Variants of a minibinder against a DUF6894 domain-containing protein

The starting design was a 92-residue minibinder that laid a strand and a helix against its target, a DUF6894 domain-containing protein from Hyphomicrobiales. All structures and outcomes here were predicted by computation, and none was tested at the bench.

Target sequence: MRFYFDTYEGGTLVRDEEGLDVVDLAAAKLQAAKAVVDVAKDLVPKVQIGTVAIHVRDTEGRVVCTAEVNFEARSLLELAPGEIVPAYLPVESQD

Starting binder: SKKIKMYAETLEFSIVLNGGGGPVEIKIKIGKKEIKKTFKDQDEMFDFLKEIFPPISDFLRDVSKYAKKEGLDIEFNFVLVIYTDVEEDDDN

The binder's fourth strand ran antiparallel to a target strand, with backbone hydrogen bonds stretching from binder G71 and target L76 to binder Y83 and target V64. Along it, binder I74, F76, F78, L80 and I82 faced a largely nonpolar surface. The binder's second helix set P55, I56, F59 and Y66 against the target's helix, and binder D62 formed a salt bridge with target K41.

1. The first mutant carried L80F and I82D, and predicted binding rose. Binder L80 had rested on target A67, and the larger phenylalanine also reached A33, plausibly filling the room these small residues leave. Binder D82 kept the isoleucine's contact with target K29 and added a salt bridge, a natural match for a lysine. Either edit could have driven the gain, and both entered the parent sequence.

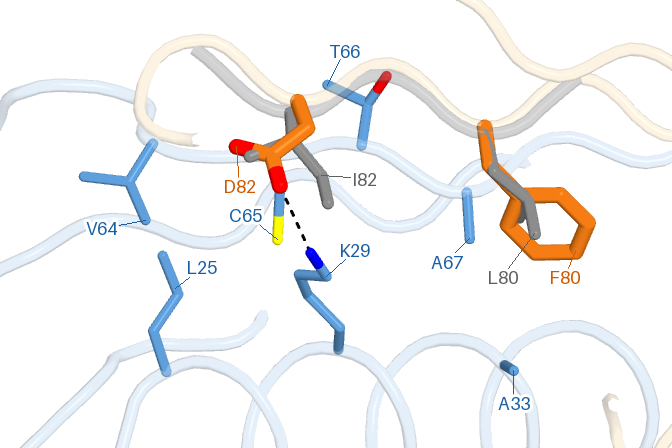
L80F and I82D near target K29, A33 and A67, with old side chains gray, new ones orange and target residues blue. Here and below, any dashes link polar atoms that lie close in one sampled model; only those that persist from model to model count as bonds in the text.

2. G71P with D73M was a large predicted regression from the parent sequence. Both positions kept their backbone hydrogen bonds and leaned on target L76, but methionine gave up the salt bridge that D73 made with target R74 in the parent. Target V44 also traded binder Y66 and F76 for F59 and V63. The lost charge or proline's rigidity in the loop may have been responsible.

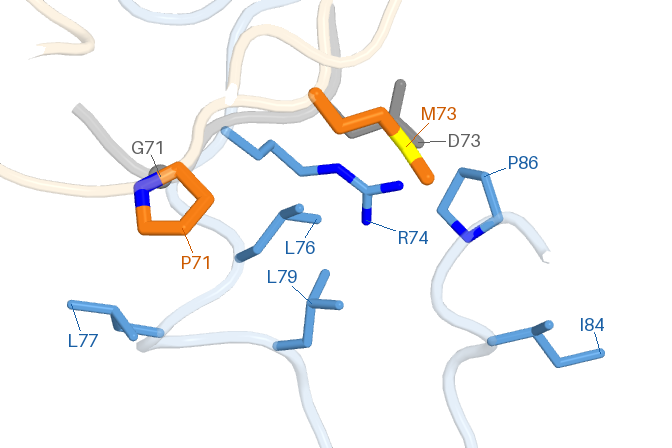
G71P and D73M near target R74, L76 and L77.

3. With D73P and F78K, the modelled hold on the target was far looser. No reliable pose emerged, so only the old contacts offered clues. Proline lacks the amide hydrogen for normal strand pairing and could not replace the salt bridge to target R74, while lysine put a charge where binder F78 had met target V69. Either could have been costly.

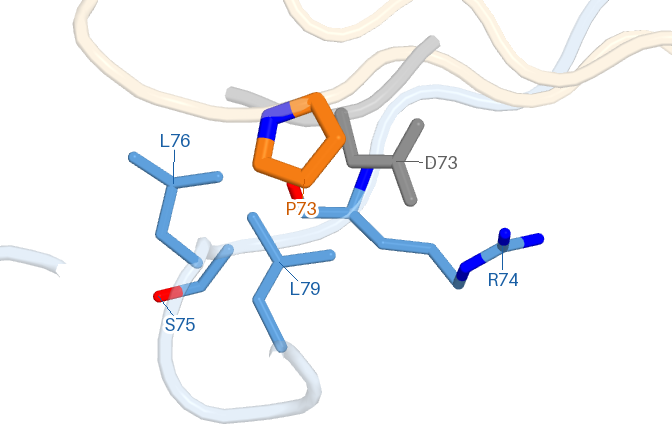
D73P, with the mutant laid onto the earlier design's pose, near target R74, S75 and L76.

4. G71T and E75I came next, and computed binding dropped steeply. The backbone bonds to target L76 and E72 survived, and T71 settled against L76, but the binder shifted, with its Y66 and F76 again leaving target V44. The resemblance to mutant 2 suggested that the loop needed glycine's flexibility, although G71 was never edited alone.

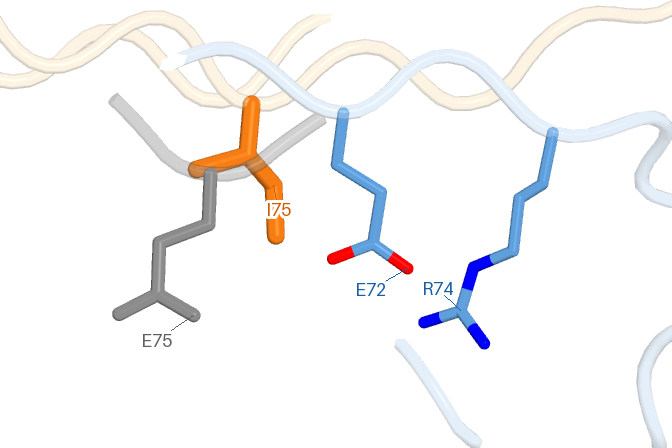
E75I beside target E72 and R74.

5. T84E brought essentially no predicted change from the parent sequence. Binder T84 had lain against target V64, whereas glutamate found no lasting partner. That contact apparently mattered little, and T84 stayed.

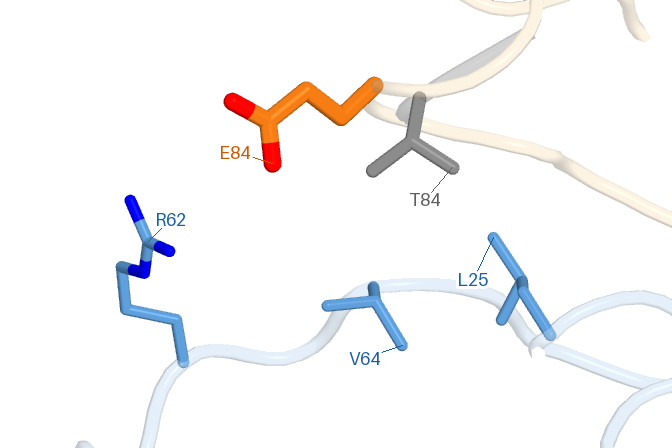
T84E near target L25, R62 and V64.

6. I74L with F78R left the expected hold far looser. Binder I74 had nestled against target F71 and A73, and F78 against V69, but the mutant could not be placed with any certainty. Leucine preserved the nonpolar character, so I suspected the arginine, which, like the earlier lysine, brought charge to a greasy patch. The change of shape at 74 could also have contributed.

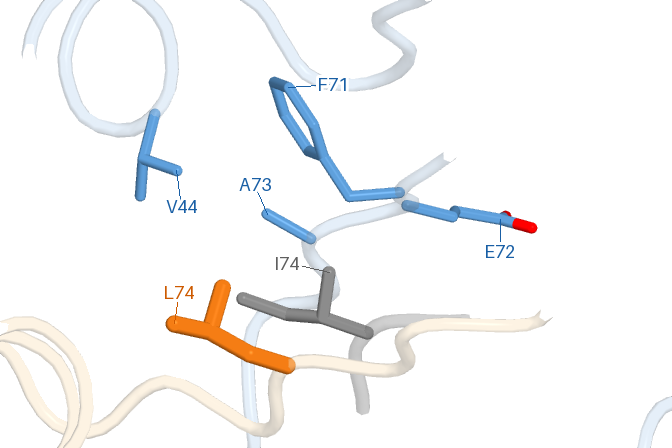
I74L near target V44, F71 and A73.

7. With L72M, predicted binding held steady. Binder L72 only grazed the target from A73 to L76, and methionine did much the same. One nonpolar side chain seemed as good as another at this fringe, and the edit was not kept.

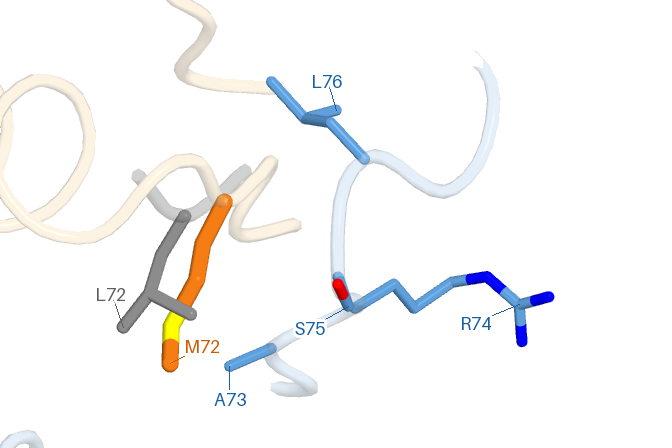
L72M alongside target A73, R74, S75 and L76.

8. F78N with V81R marked a large computed regression from the parent sequence. Binder R81 kept its backbone bond to target T66 and gained a salt bridge with E68. However, N78 merely brushed target V69, where the phenylalanine had packed, and binder N77 lost its side-chain hydrogen bond to target N70. Every polar replacement of F78 had now accompanied a large loss, pointing to a need for nonpolar bulk there, though each came with a second edit.

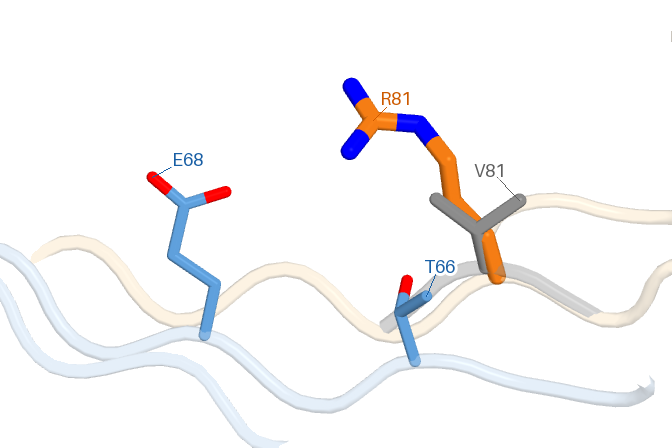
V81R beside target T66 and E68.

9. After D62A and L72D, the modelled hold was neither tighter nor looser. Alanine gave up the salt bridge to target K41, while D72 gained a hydrogen bond to target S75. Binder F59 and V63 made new contacts on the target helix, and the N77 side chain lost its bond to target N70. Gains and losses may have cancelled, or each may have been minor. Neither edit was retained.

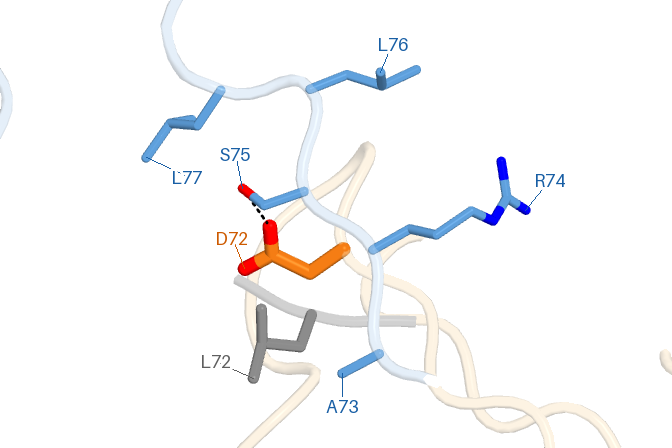
L72D near target R74, S75 and L76.

10. The next mutant carried D85Y, and predicted binding rose. Binder D85, paired with target R62 at the start, formed a salt bridge with target K29 in the parent. Tyrosine instead lay against target R62 and V63 and hydrogen-bonded to the V63 backbone. Its ring and hydroxyl probably secured this end of the strand, while binder D82 remained available to K29. This edit earned its gain alone and joined the parent sequence.

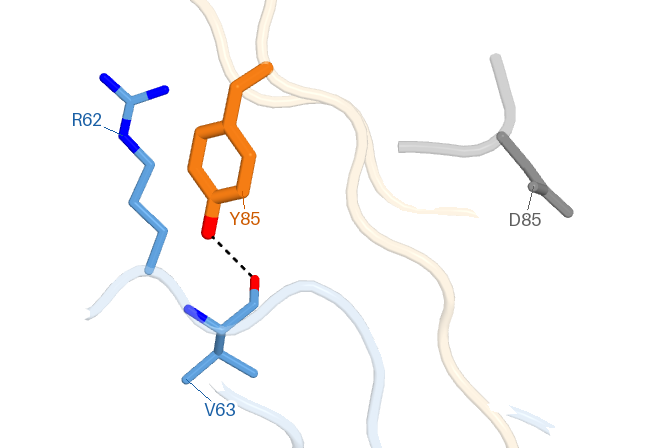
D85Y, with the old binder laid onto the new pose, beside target R62 and V63.

11. V81Q with Y83W came out level with the new parent sequence in the predictions. Both positions kept their backbone bonds, to target T66 and V64 respectively. Tryptophan covered target V63 and V64 as tyrosine had and also reached T66, but the extra surface brought no evident benefit, and the pair was dropped.

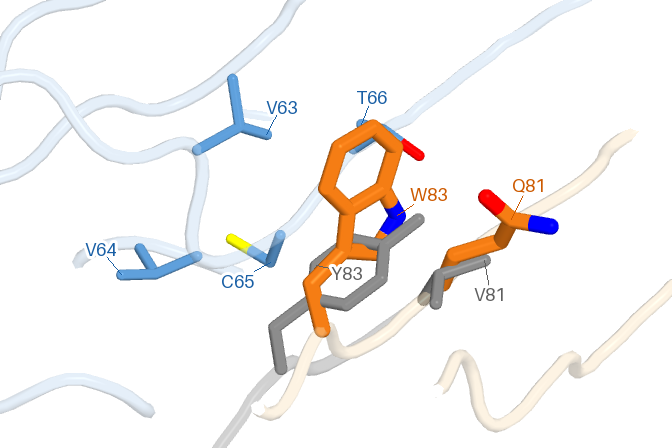
V81Q and Y83W along target V63, V64, C65 and T66.

12. Y83F made the computed hold neither tighter nor looser. Phenylalanine preserved the backbone bond and the packing on target V63 and V64, and also touched C65. The hydroxyl therefore looked dispensable, with any of the aromatic rings tried serving about equally. Y83 remained.

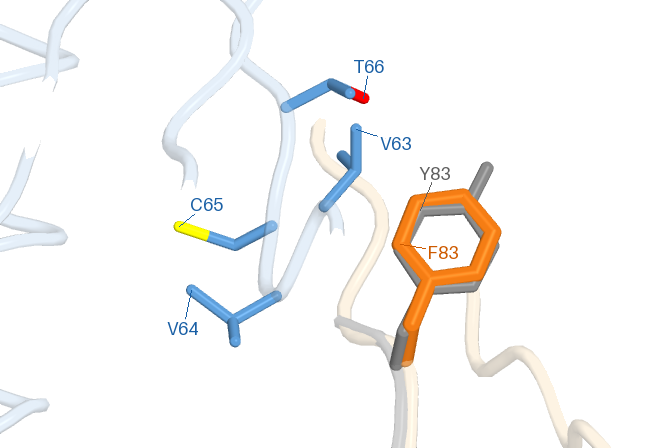
Y83F against target V63, V64 and C65.

13. With E75R and V81I, modelled binding held steady. The backbone bonds to target E72 and T66 persisted, while binder N77 lost its side-chain bond to target N70. Arginine might have been expected to pair with target E72, but no salt bridge appeared. Both positions seemed to work mainly through their backbones, and the parent sequence stood.

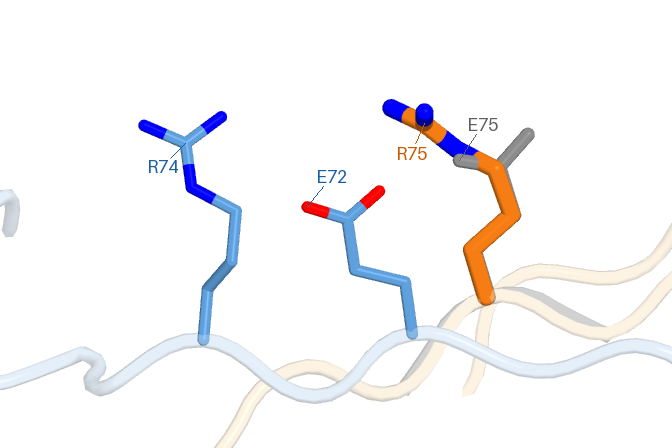
E75R opposite target E72 and R74.

14. E75K alone gave no real predicted change from the parent sequence. Lysine kept the glutamate's backbone bond to target E72 and added nothing. With acidic E72 and basic R74 side by side on the target, perhaps neither charge had a clear advantage. E75 was retained.

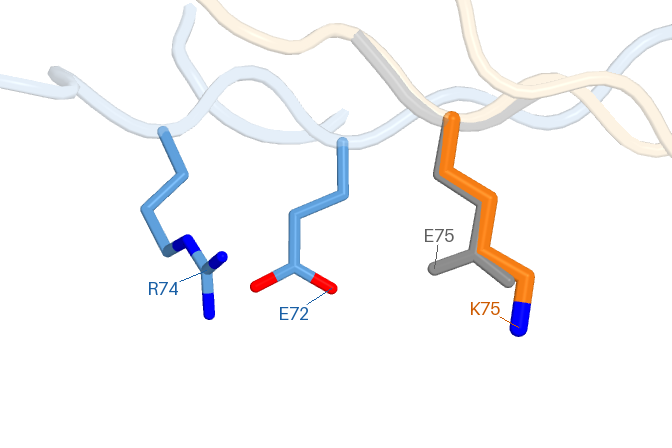
E75K opposite target E72 and R74.

15. When E75K was combined with D82S, the expected hold was about the same. K75 kept its backbone bond but this time sat near the like charge of target R74. Serine replaced the aspartate's packing and salt bridge at target K29 with a hydrogen bond, and binder Y83 picked up target C65. A neutral polar partner for K29 thus appeared adequate in this pairing. Neither edit went forward.

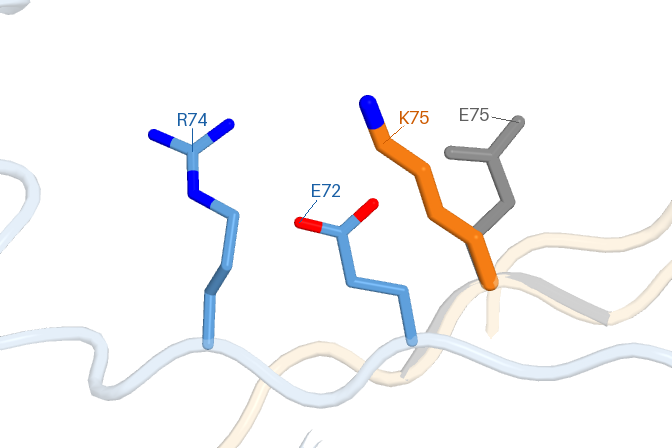
E75K from the double mutant, near target E72 and R74.

16. N77H and V79M followed, and computed binding held steady. Histidine lost the asparagine's side-chain hydrogen bond to target N70, methionine gained packing against target E68, and binder F76 slipped off target V69. Backbone pairing survived at both edited positions, which may explain the tolerance. The parent sequence was unchanged.

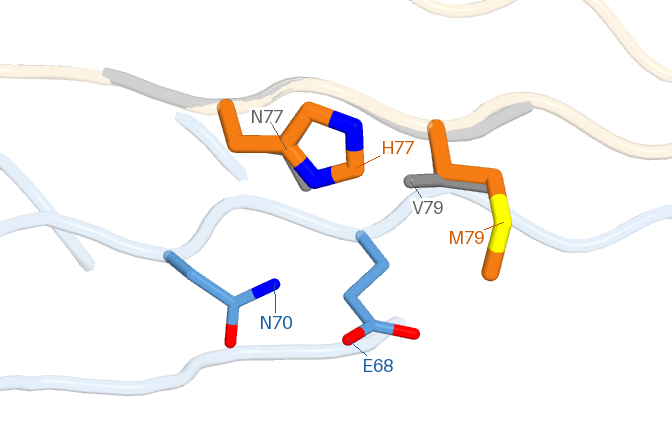
N77H and V79M across from target N70 and E68.

17. S14D with F53H was a predicted improvement on the parent sequence. Binder position 14, in the first strand, had no persistent target contact before or after. Loop residue F53 had none either, and histidine only skimmed target A33. Binder E75 also came close to the like charge of target E72, hardly an obvious help. The contacts did not explain the gain, and neither edit could be singled out. Both were kept.

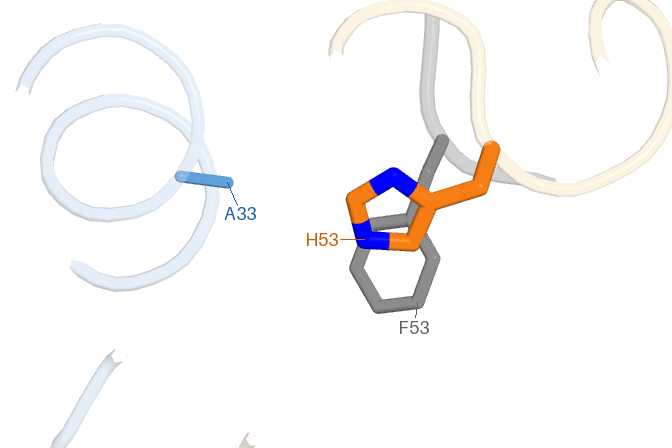
F53H near target A33.

Mutant 17 was the best design overall, carrying S14D, F53H, L80F, I82D and D85Y. It was predicted to bind far better than the start, with a confidently modelled interface.

Final binder: SKKIKMYAETLEFDIVLNGGGGPVEIKIKIGKKEIKKTFKDQDEMFDFLKEIHPPISDFLRDVSKYAKKEGLDIEFNFVFVDYTYVEEDDDN

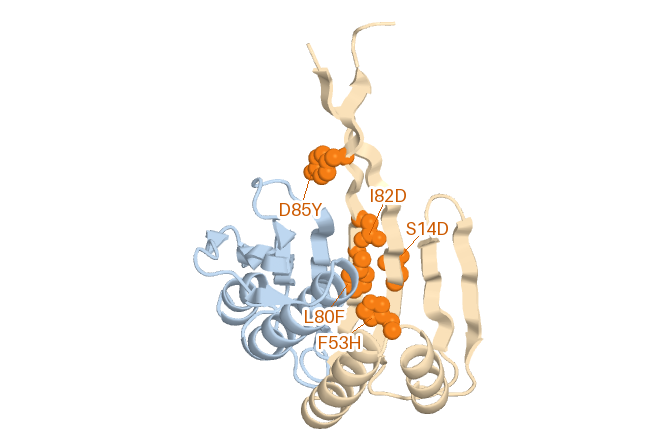
The whole final complex, with the target pale blue, the binder pale orange and side chains that differ from the start as orange spheres.

For this target, the predictions favored a binder strand paired continuously from target V64 to L76, with nonpolar side chains at binder 74, 76, 78 and 80. Beside it, binder P55, F59 and Y66 covered the target helix. The best designs combined phenylalanine at 80, over target A33 and A67, with a polar partner for target K29 at 82, an aromatic ring at 83, and tyrosine at 85 against target R62 and V63. Binder D14 and H53 were favored as a pair, for reasons that remained unclear.

Binder positions 62, 72, 75, 77, 79, 81 and 84 each accepted at least one substitution with little predicted effect. The predictions argued most consistently against polar or charged residues at 78, and also against replacing G71 or putting proline or methionine at 73, although all those warnings came from paired edits. Added contacts at the margins generally counted for less than preserving the strand pairing and the nonpolar packing beside it.